Side-chain replacements in a minibinder against a DegV family protein

The target is an EDD domain protein of the DegV family, from Bacillota.

Target sequence: MAVKIIVGSTADVPKKVKERLIVVPLSVHFGDEEFMDGVTITHDEFYTKLENSLISPTTSQPSPMAFREKYEEVVKNGDSAVVITISSEFSGTYQSAVMGAKGLEDKVFVIDSKTASIGEGILCELALRLADEGTSAEKIVEILEKKRESVVVVALLDTLEYLLRGGRISKTSATIGKILSIKVVLTIKDGEIIPLGKARGIKNGNNLLTQEIEKVGGVDFNMPLLTGYTGTDDETIKKYILDAKNIWENNMEKPDYVCLGSVIGTHAGPGALGVAFFKR

Starting binder sequence: SELERARAEEERAYARFMRRVARFERRERDDPGMPEADREAMLNRLEDAVRVFIHAMGRRAKAQARAAR

Here is the predicted structure of the unmutated complex.
């Protein structure tokens, strides 16, 4: 009996990790156009369309049936499943996953990650580690429920344009344009997006991101750690990892990084950086 | 309701931000020789106002998602 890890496509993980997961795609909508995240639209295509679109894309959670189909394949093989979803405060995905598990609750265990994107990613990596160690699905969920309280996600946005678009604020003046260009560090806590600080310029923004990591108590390097970027160009995250090496150099060569998917990308826009870790 | 309260807070934060934008633009127009320290103080207040608005938007979005369930 093996334990399988099932996730929505909102979980952002390295390719090598993703190959070990069962992924249930959400839908991405650009007006009347509908795409299956990671199936009929790539991250590069998403960011190209995002930059060229005057309207924000929207997303739709997977149906209970989409989850159910994956569960039935797992249970048919004599296996059990741990299902990790984006925070229920952001999406109805958790409810869809729970509804799909009706009648299979002895084999399929669903957890609300209470986080997003690379925060989901580090919980997935922990789940895979525990499964490799032979931990039961029920015990994995118990451990994840405790550990999700230690998950920290901090992100540095390159621009506020995408976060604030939706009709209330637009580039109608040079003053508004200046404000939209400040760099803001955000965190996610209890399903809430919380601004932590602001900076002007990339070097000051990167320093602020590093400072906020230290303020929350620092990284537990015995646990998974992920970084990420939005957009089509990974040079800024590579530069940040190198410039911020003092955070990890005594514990690892460098962290992994991934391109962040459509949920984060819609709100952060291109050029953002993110770090997810378990705090000490 | 939670959603009605969140929408009201968002509206207040937006209005405060826009008032600070207008004040800054008026000061720049009326005093092009404004001391750099004054300019920086006004910009900081604008940046603080937009951060408050971002937080209010997030709380409204959360309340809206809850109401739709």
């Amino acid at each position: 009996m093996a334990v399988k890890i099932i996730v929505g496509s909102t979980a952002d993980v390295p390719k090598k990790v993703k190959e070990r997961l069962i992924v249930v795609p959400l839908s991405v909508h650009f007006g009347d156009e509908e795409f299956m995240d990671g199936v009929t639209i790539t991250h590069d295509e998403f960011y190209t369309k995002l930059e060229n679109s005057l309207i924000s894309p929207t997303t739709s959670q997977p149906s209970p049936m989409a989850f159910r189909e994956k569960y039935e394949e797992v249970v048919k093989n004599g296996d059990s499943a741990v299902v990790i979803t984006i925070s229920s405060e952001f999406s109805g995905t958790y409810q869809s996953a729970v509804m799909g598990a009706k009648g299979l609750e002895d084999k399929v265990f669903v957890i609300d990650s209470k986080t997003a994107s690379i925060g989901e990613g580090i919980l997935c990596e922990l789940a895979l580690r525990l499964a490799d160690e032979g931990t039961s699905a029920e015990k994995i969920v118990e451990i994840l429920e405790k550990k999700r309280e230690s998950v920290v996600v901090v992100a540095l946005l390159d621009t506020l344009e995408y976060l604030l678009r939706g009709g209330r604020i637009s580039k109608t003046s040079a003053t508004i344009g200046k404000i939209l260009s400040i760099k803001v560090v955000l965190t996610i806590k209890d399903g809430e997006i919380i601004p932590l600080g602001k900076a002007r310029g990339i070097k000051n923004g990167n320093n602020l991101l590093t400072q906020e990591i230290e303020k929350v108590g620092g990284v537990d390097f015995n646990m998974p750690l992920l970084t990420g970027y939005t957009g089509t160009d990974d040079e800024t995250i590579k530069k940040y990892i190198l410039d911020a090496k003092n955070i990890w150099e005594n514990n690892m060569e460098k962290p992994d990084y991934v391109c962040l998917g459509s949920v984060i990308g819609t709100h952060a826009g291109p050029g953002a950086l993110g770090v997810a870790f378990f705090k000490r | 309701s939670e959603l009605e309260r969140a929408r009201a807070e968002e509206e207040r934060a937006y209005a405060r931000f826009m008032r600070r934008v207008a004040r800054f633009e008026r000061r720049e127009r009326d005093d092009p020789g404004m001391p750099e320290a004054d300019r920086e103080a006004m910009l900081n207040r604008l940046e603080d106002a937009v951060r408050v608005f971002i937080h209010a938007m997030g709380r409204r979005a959360k309340a809206q998602a809850r109401a739709a369930r």

Nothing here is measured in a lab: both the structures and the outcomes are computed predictions.

Q: Step 1 is F17Y. In the binder's first helix, F17 rests against target residues I169 and I179. Is there any predicted binding benefit?

A: None. It is a predicted liability, and the starting design remains the current lead. The variant cannot be placed reliably on the target, so there are no new contacts to inspect. Possibly the added hydroxyl is costly to bury between two isoleucines.

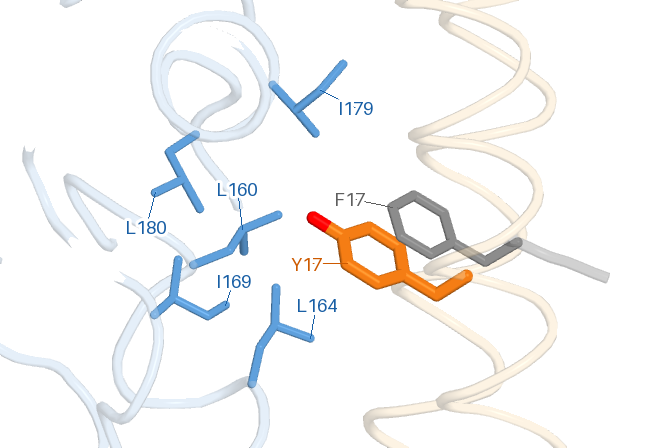
F17Y near target L160, L164, I169, I179 and L180, with the old side chain in gray, the new one in orange and target residues in blue. In every panel, a dashed line is a polar contact in that particular model; the text counts only contacts that most of the models share.

Q: Step 2 is E25N. Binder E25, in the first helix, hydrogen bonds to target S173 and T175 and lies against the latter. Which bin does the prediction fall into: stronger binder, weaker binder or no change?

A: Weaker binder, as modelled, so E25 stays. The binder's placement is uncertain, but asparagine is shorter and uncharged, and may be less able to reach and hold the two target residues.

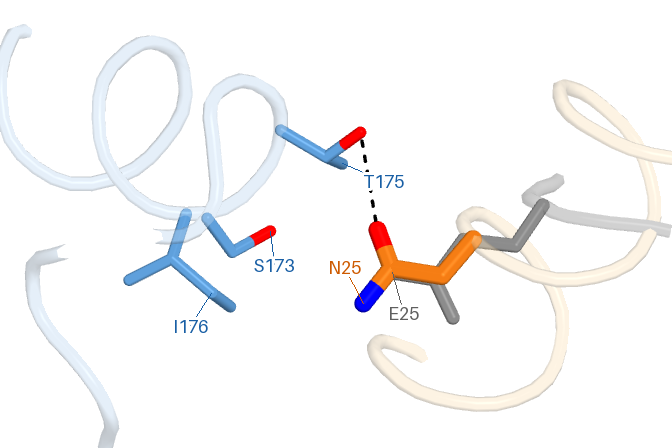
E25N beside target S173, T175 and I176.

Q: Step 3 is A65V. Binder A65, late in the second helix, only grazes target E89. Does the replacement improve or worsen predicted binding?

A: It improves predicted binding, and this variant becomes the current lead. V65 nestles against target loop residues E89, F90 and S91, while binder K62 gains a salt bridge to target E192. Valine's extra methyl groups probably fill space that alanine leaves empty.

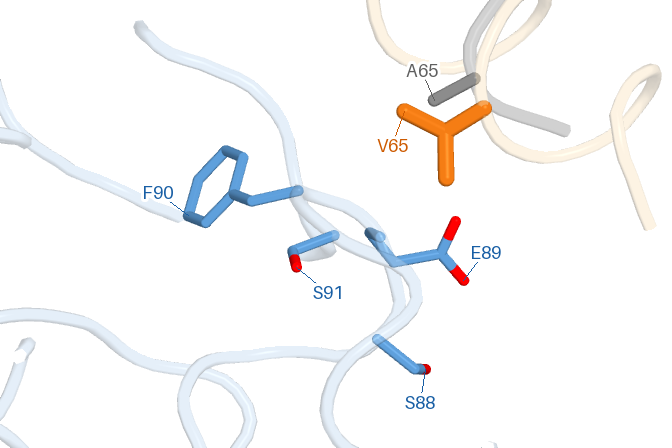
A65V beside target S88, E89, F90 and S91.

Q: Step 4 is L46F. Binder L46, in the second helix, leans on target I179. How does computed binding shift, if at all?

A: The prediction shifts downward, so L46 stays. F46 still meets target I179, and the binder's first helix gains contacts with target L164 and I179. However, target R168 loses its salt bridge to binder E11, along with its hydrogen bond and packing with binder Y14. The bulkier ring may change how the binder sits, at a cost elsewhere.

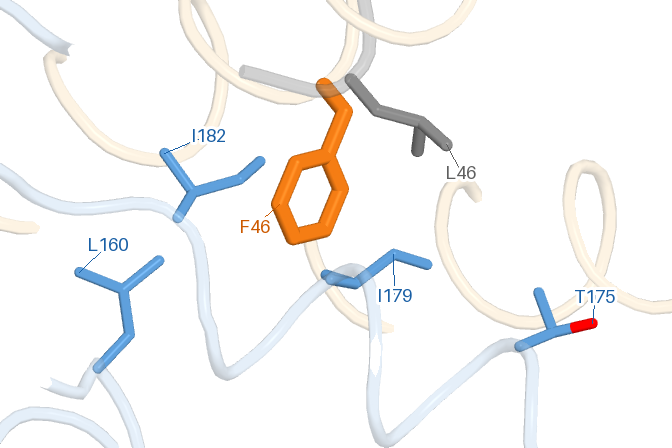
L46F among target L160, T175, I179 and I182.

Q: Step 5 is Y14F. Binder Y14, in the first helix, lies against target R168 and I169 and hydrogen bonds to the R168 backbone. Is any binding benefit expected?

A: None. It is a predicted liability, and Y14 stays. F14 touches the same two residues but has no hydroxyl to make the hydrogen bond, and binder F53 loses touch with target I169. This suggests that the hydroxyl helps anchor the binder to this loop.

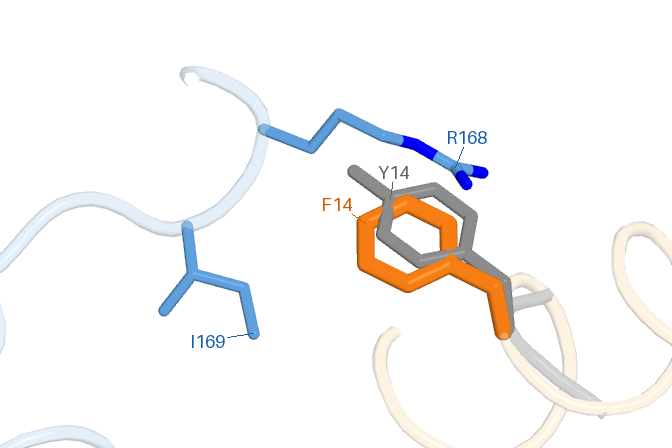
Y14F beside target R168 and I169.

Q: Step 6 is E47H. In the current lead, E47 of the second helix touches target I182 and R200 and hydrogen bonds to the backbone of A199 and R200. Is the modelled result a stronger binder, a weaker binder or no change?

A: A weaker binder is predicted, so E47 stays. H47 contacts target I179, I182 and K198, with a hydrogen bond to K198. Meanwhile, binder N44, R51 and H55 lose hydrogen bonds to target R200, G197 and E192, respectively. A mostly neutral ring probably suits the positive surroundings of K198 and R200 less well than an acid does.

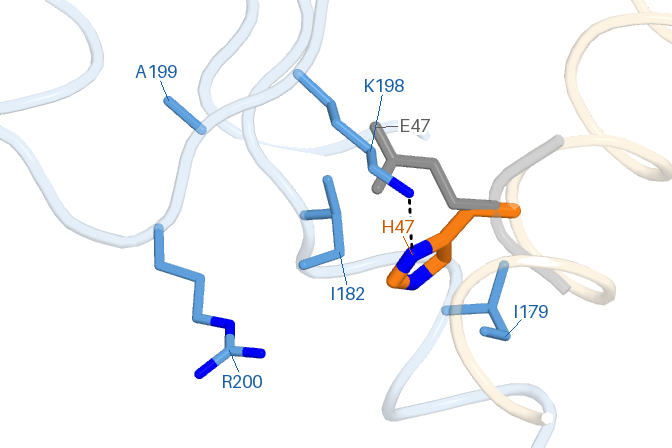
E47H among target I179, I182, K198, A199 and R200.

Q: Step 7 is E40L. Binder E40, early in the second helix, forms a salt bridge with target R200. Can you tell whether this improves or worsens modelled binding?

A: It worsens modelled binding, and E40 stays. L40 makes no lasting contact with the target, and binder R51 loses its hydrogen bond to the backbone of target G197. The likely cost is giving up a charge pair with no packing in return.

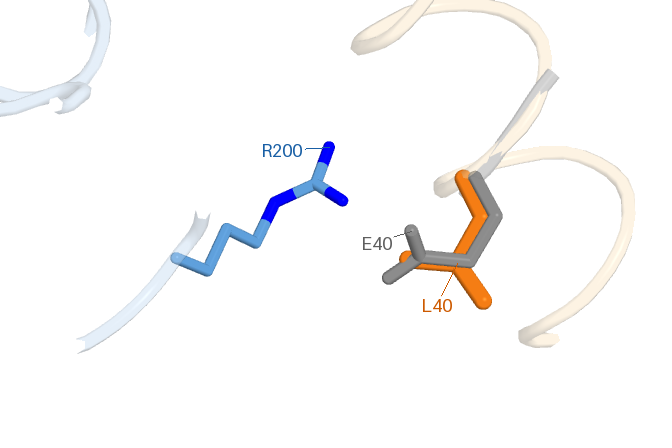
E40L with target R200.

Q: Step 8 is F53Y. Binder F53, in the second helix, sits against target L164 and I169. Which way, if any, does predicted binding move?

A: It moves upward in the prediction, and F53Y joins A65V in the current lead. Y53 keeps both contacts and hydrogen bonds to the backbone of target R168, while binder Y14 loses its own bond to that backbone. The new hydroxyl may help because a polar partner is within reach, though a traded hydrogen bond does not fully explain the gain.

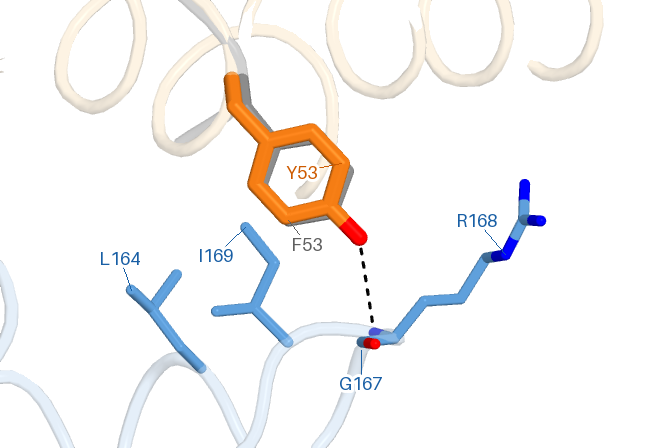
F53Y beside target L164, G167, R168 and I169.

Q: Step 9 is R51D. Binder R51, in the second helix, lies on target P195 and hydrogen bonds to the backbone of L196 and G197. Does the replacement bring any computed binding benefit?

A: None. It is a large predicted liability, and the current lead is unchanged. No reliable arrangement of the complex emerges, so contacts cannot explain the result. Aspartate is short and charged, and plausibly reproduces neither arginine's packing nor its hydrogen bonds along this strand.

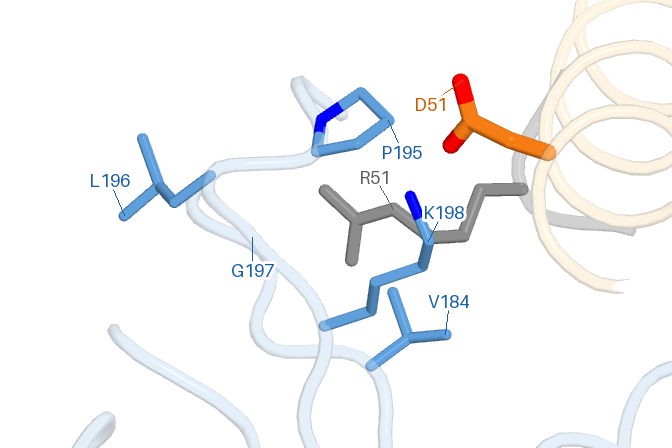
R51D near target V184, P195, L196, G197 and K198.

Q: Step 10 is R51L. The same binder arginine is replaced, with its contact to target P195 and its hydrogen bonds to the L196 and G197 backbone. Where does the prediction belong: stronger binder, weaker binder or no change?

A: Stronger binder, by a large predicted margin, and R51L enters the current lead. L51 fits against target V184, P195 and K198. Binder N44 gains hydrogen bonds to K198, and binder E47 now rests on that lysine, giving up its bonds to the backbone of target A199 and R200. Binder L43 also loses contact with R200. With leucine ahead of arginine and aspartate far behind, this patch seems to reward nonpolar packing over charge.

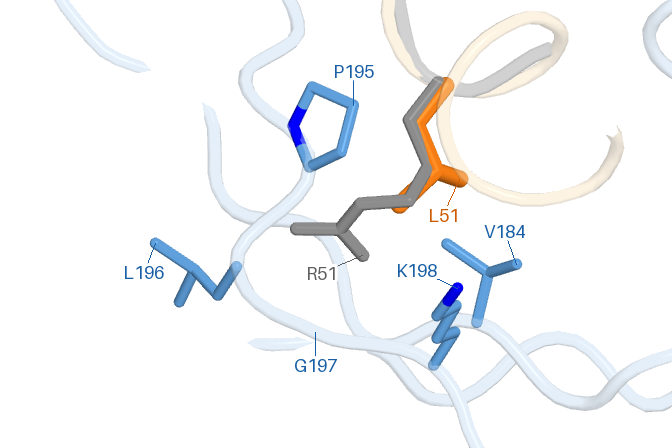
R51L near target V184, P195, L196, G197 and K198.

Q: Step 11 is N44D. Binder N44, in the second helix, hydrogen bonds to target K198 through both its backbone and its side chain. Does predicted binding improve or worsen?

A: Neither; the prediction looks neutral, and N44 stays. D44 keeps the backbone bond and forms a salt bridge with K198. The lysine already has acidic partners in binder E47 and D48, so another may add little.

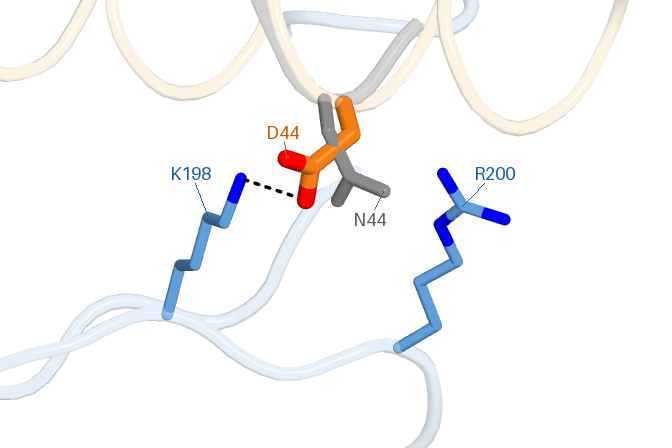
N44D beside target K198 and R200.

Q: Step 12 is E47R. Binder E47 now touches target I182 and K198 and forms salt bridges with K198 and R200. How does expected binding shift, if at all?

A: The prediction shifts downward, so E47 stays. R47 contacts target I179, I182 and K198 and hydrogen bonds to the K178 backbone, but it loses the salt bridges and brings a positive charge close to target R200. Among other changes, binder E28 gains a salt bridge to target K178, while binder E25 loses its hydrogen bond to target S173. Since histidine also fares worse here, the position probably calls for a negative charge.

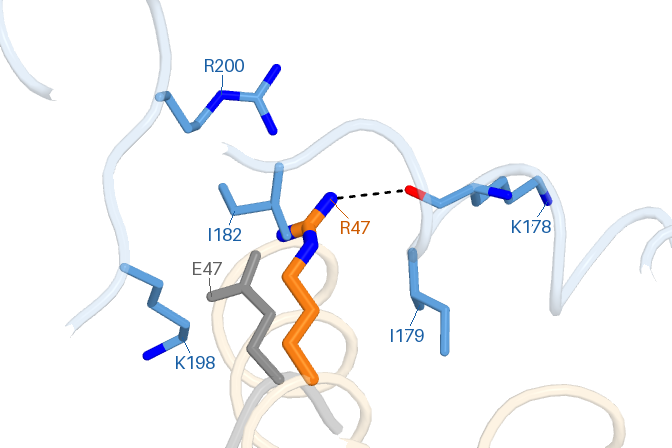
E47R among target K178, I179, I182, K198 and R200.

Q: Step 13 is D48Q. Binder D48, in the second helix, makes a salt bridge with target K198. Is any binding benefit predicted?

A: No benefit and no harm are predicted, and D48 stays. Q48 rests against K198 without the charge pair, and the backbone of binder N44 loses its hydrogen bond to that lysine. The new packing may compensate, or binder E47 may supply enough negative charge already.

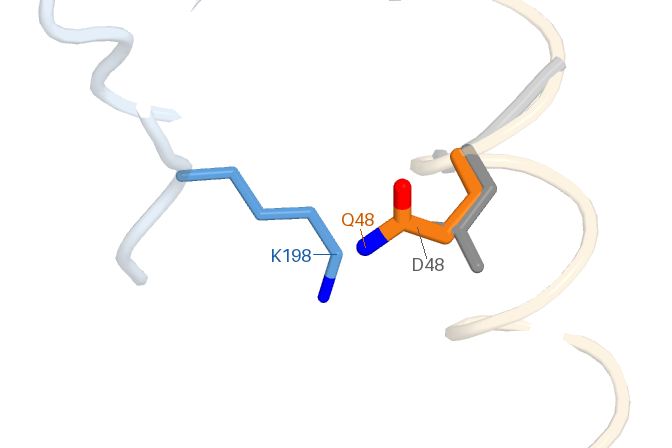
D48Q beside target K198.

Q: Step 14 is E11Y. Binder E11, in the first helix, forms a salt bridge with target R168. Which bin fits the computed result: stronger binder, weaker binder or no change?

A: Essentially no change is predicted, so E11 stays. Y11 lies against R168, and binder R60 gains a hydrogen bond to the backbone of target G166. These contacts may roughly offset the lost salt bridge.

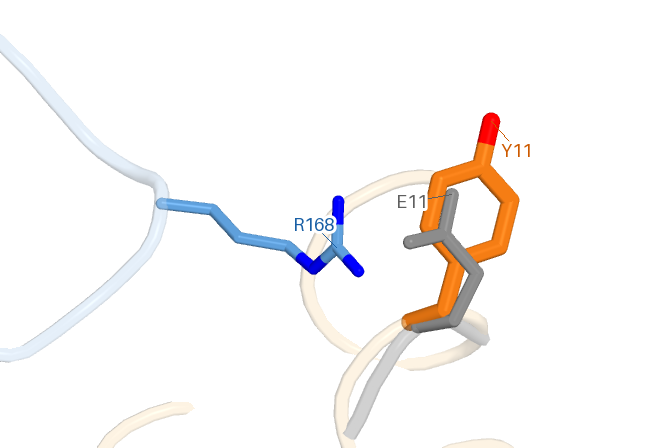
E11Y beside target R168.

The best design overall carries R51L+F53Y+A65V. Its predicted binding is far better than that of the starting design, and its interface is modelled with confidence.

Final binder sequence: SELERARAEEERAYARFMRRVARFERRERDDPGMPEADREAMLNRLEDAVLVYIHAMGRRAKAQVRAAR

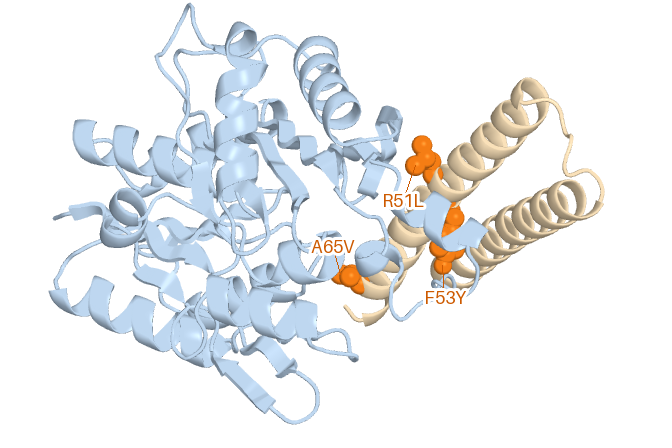
The whole final complex, with the target in pale blue, the binder in pale orange and the side chains from R51L+F53Y+A65V as orange spheres.

Against this target, the predictions favor a nonpolar center. Binder F17, V21, L46, V50, Y53, I54 and M57 cover a surface formed by target L160, L163, L164, I169, I176 and I179, although positions 21, 50, 54 and 57 are not varied here. The largest predicted gain comes from leucine at binder position 51, against target V184, P195 and K198. Valine at position 65 extends the packing to the target loop at E89 and F90.

Around that center, the predictions favor polar groups with partners in reach: glutamate at binder position 25 for target S173 and T175, at 40 for R200, and at 47 for K198 and R200. They also prefer tyrosine to phenylalanine at binder positions 14 and 53, near the backbone of target R168. Which tyrosine makes the hydrogen bond varies between models, and in the final one it is Y14. Binder positions 11, 44 and 48 tolerate the replacements tried.

On the binder, the predictions argue against tyrosine at position 17, asparagine at 25, leucine at 40, phenylalanine at 46, histidine or arginine at 47 and, most strongly, aspartate at 51.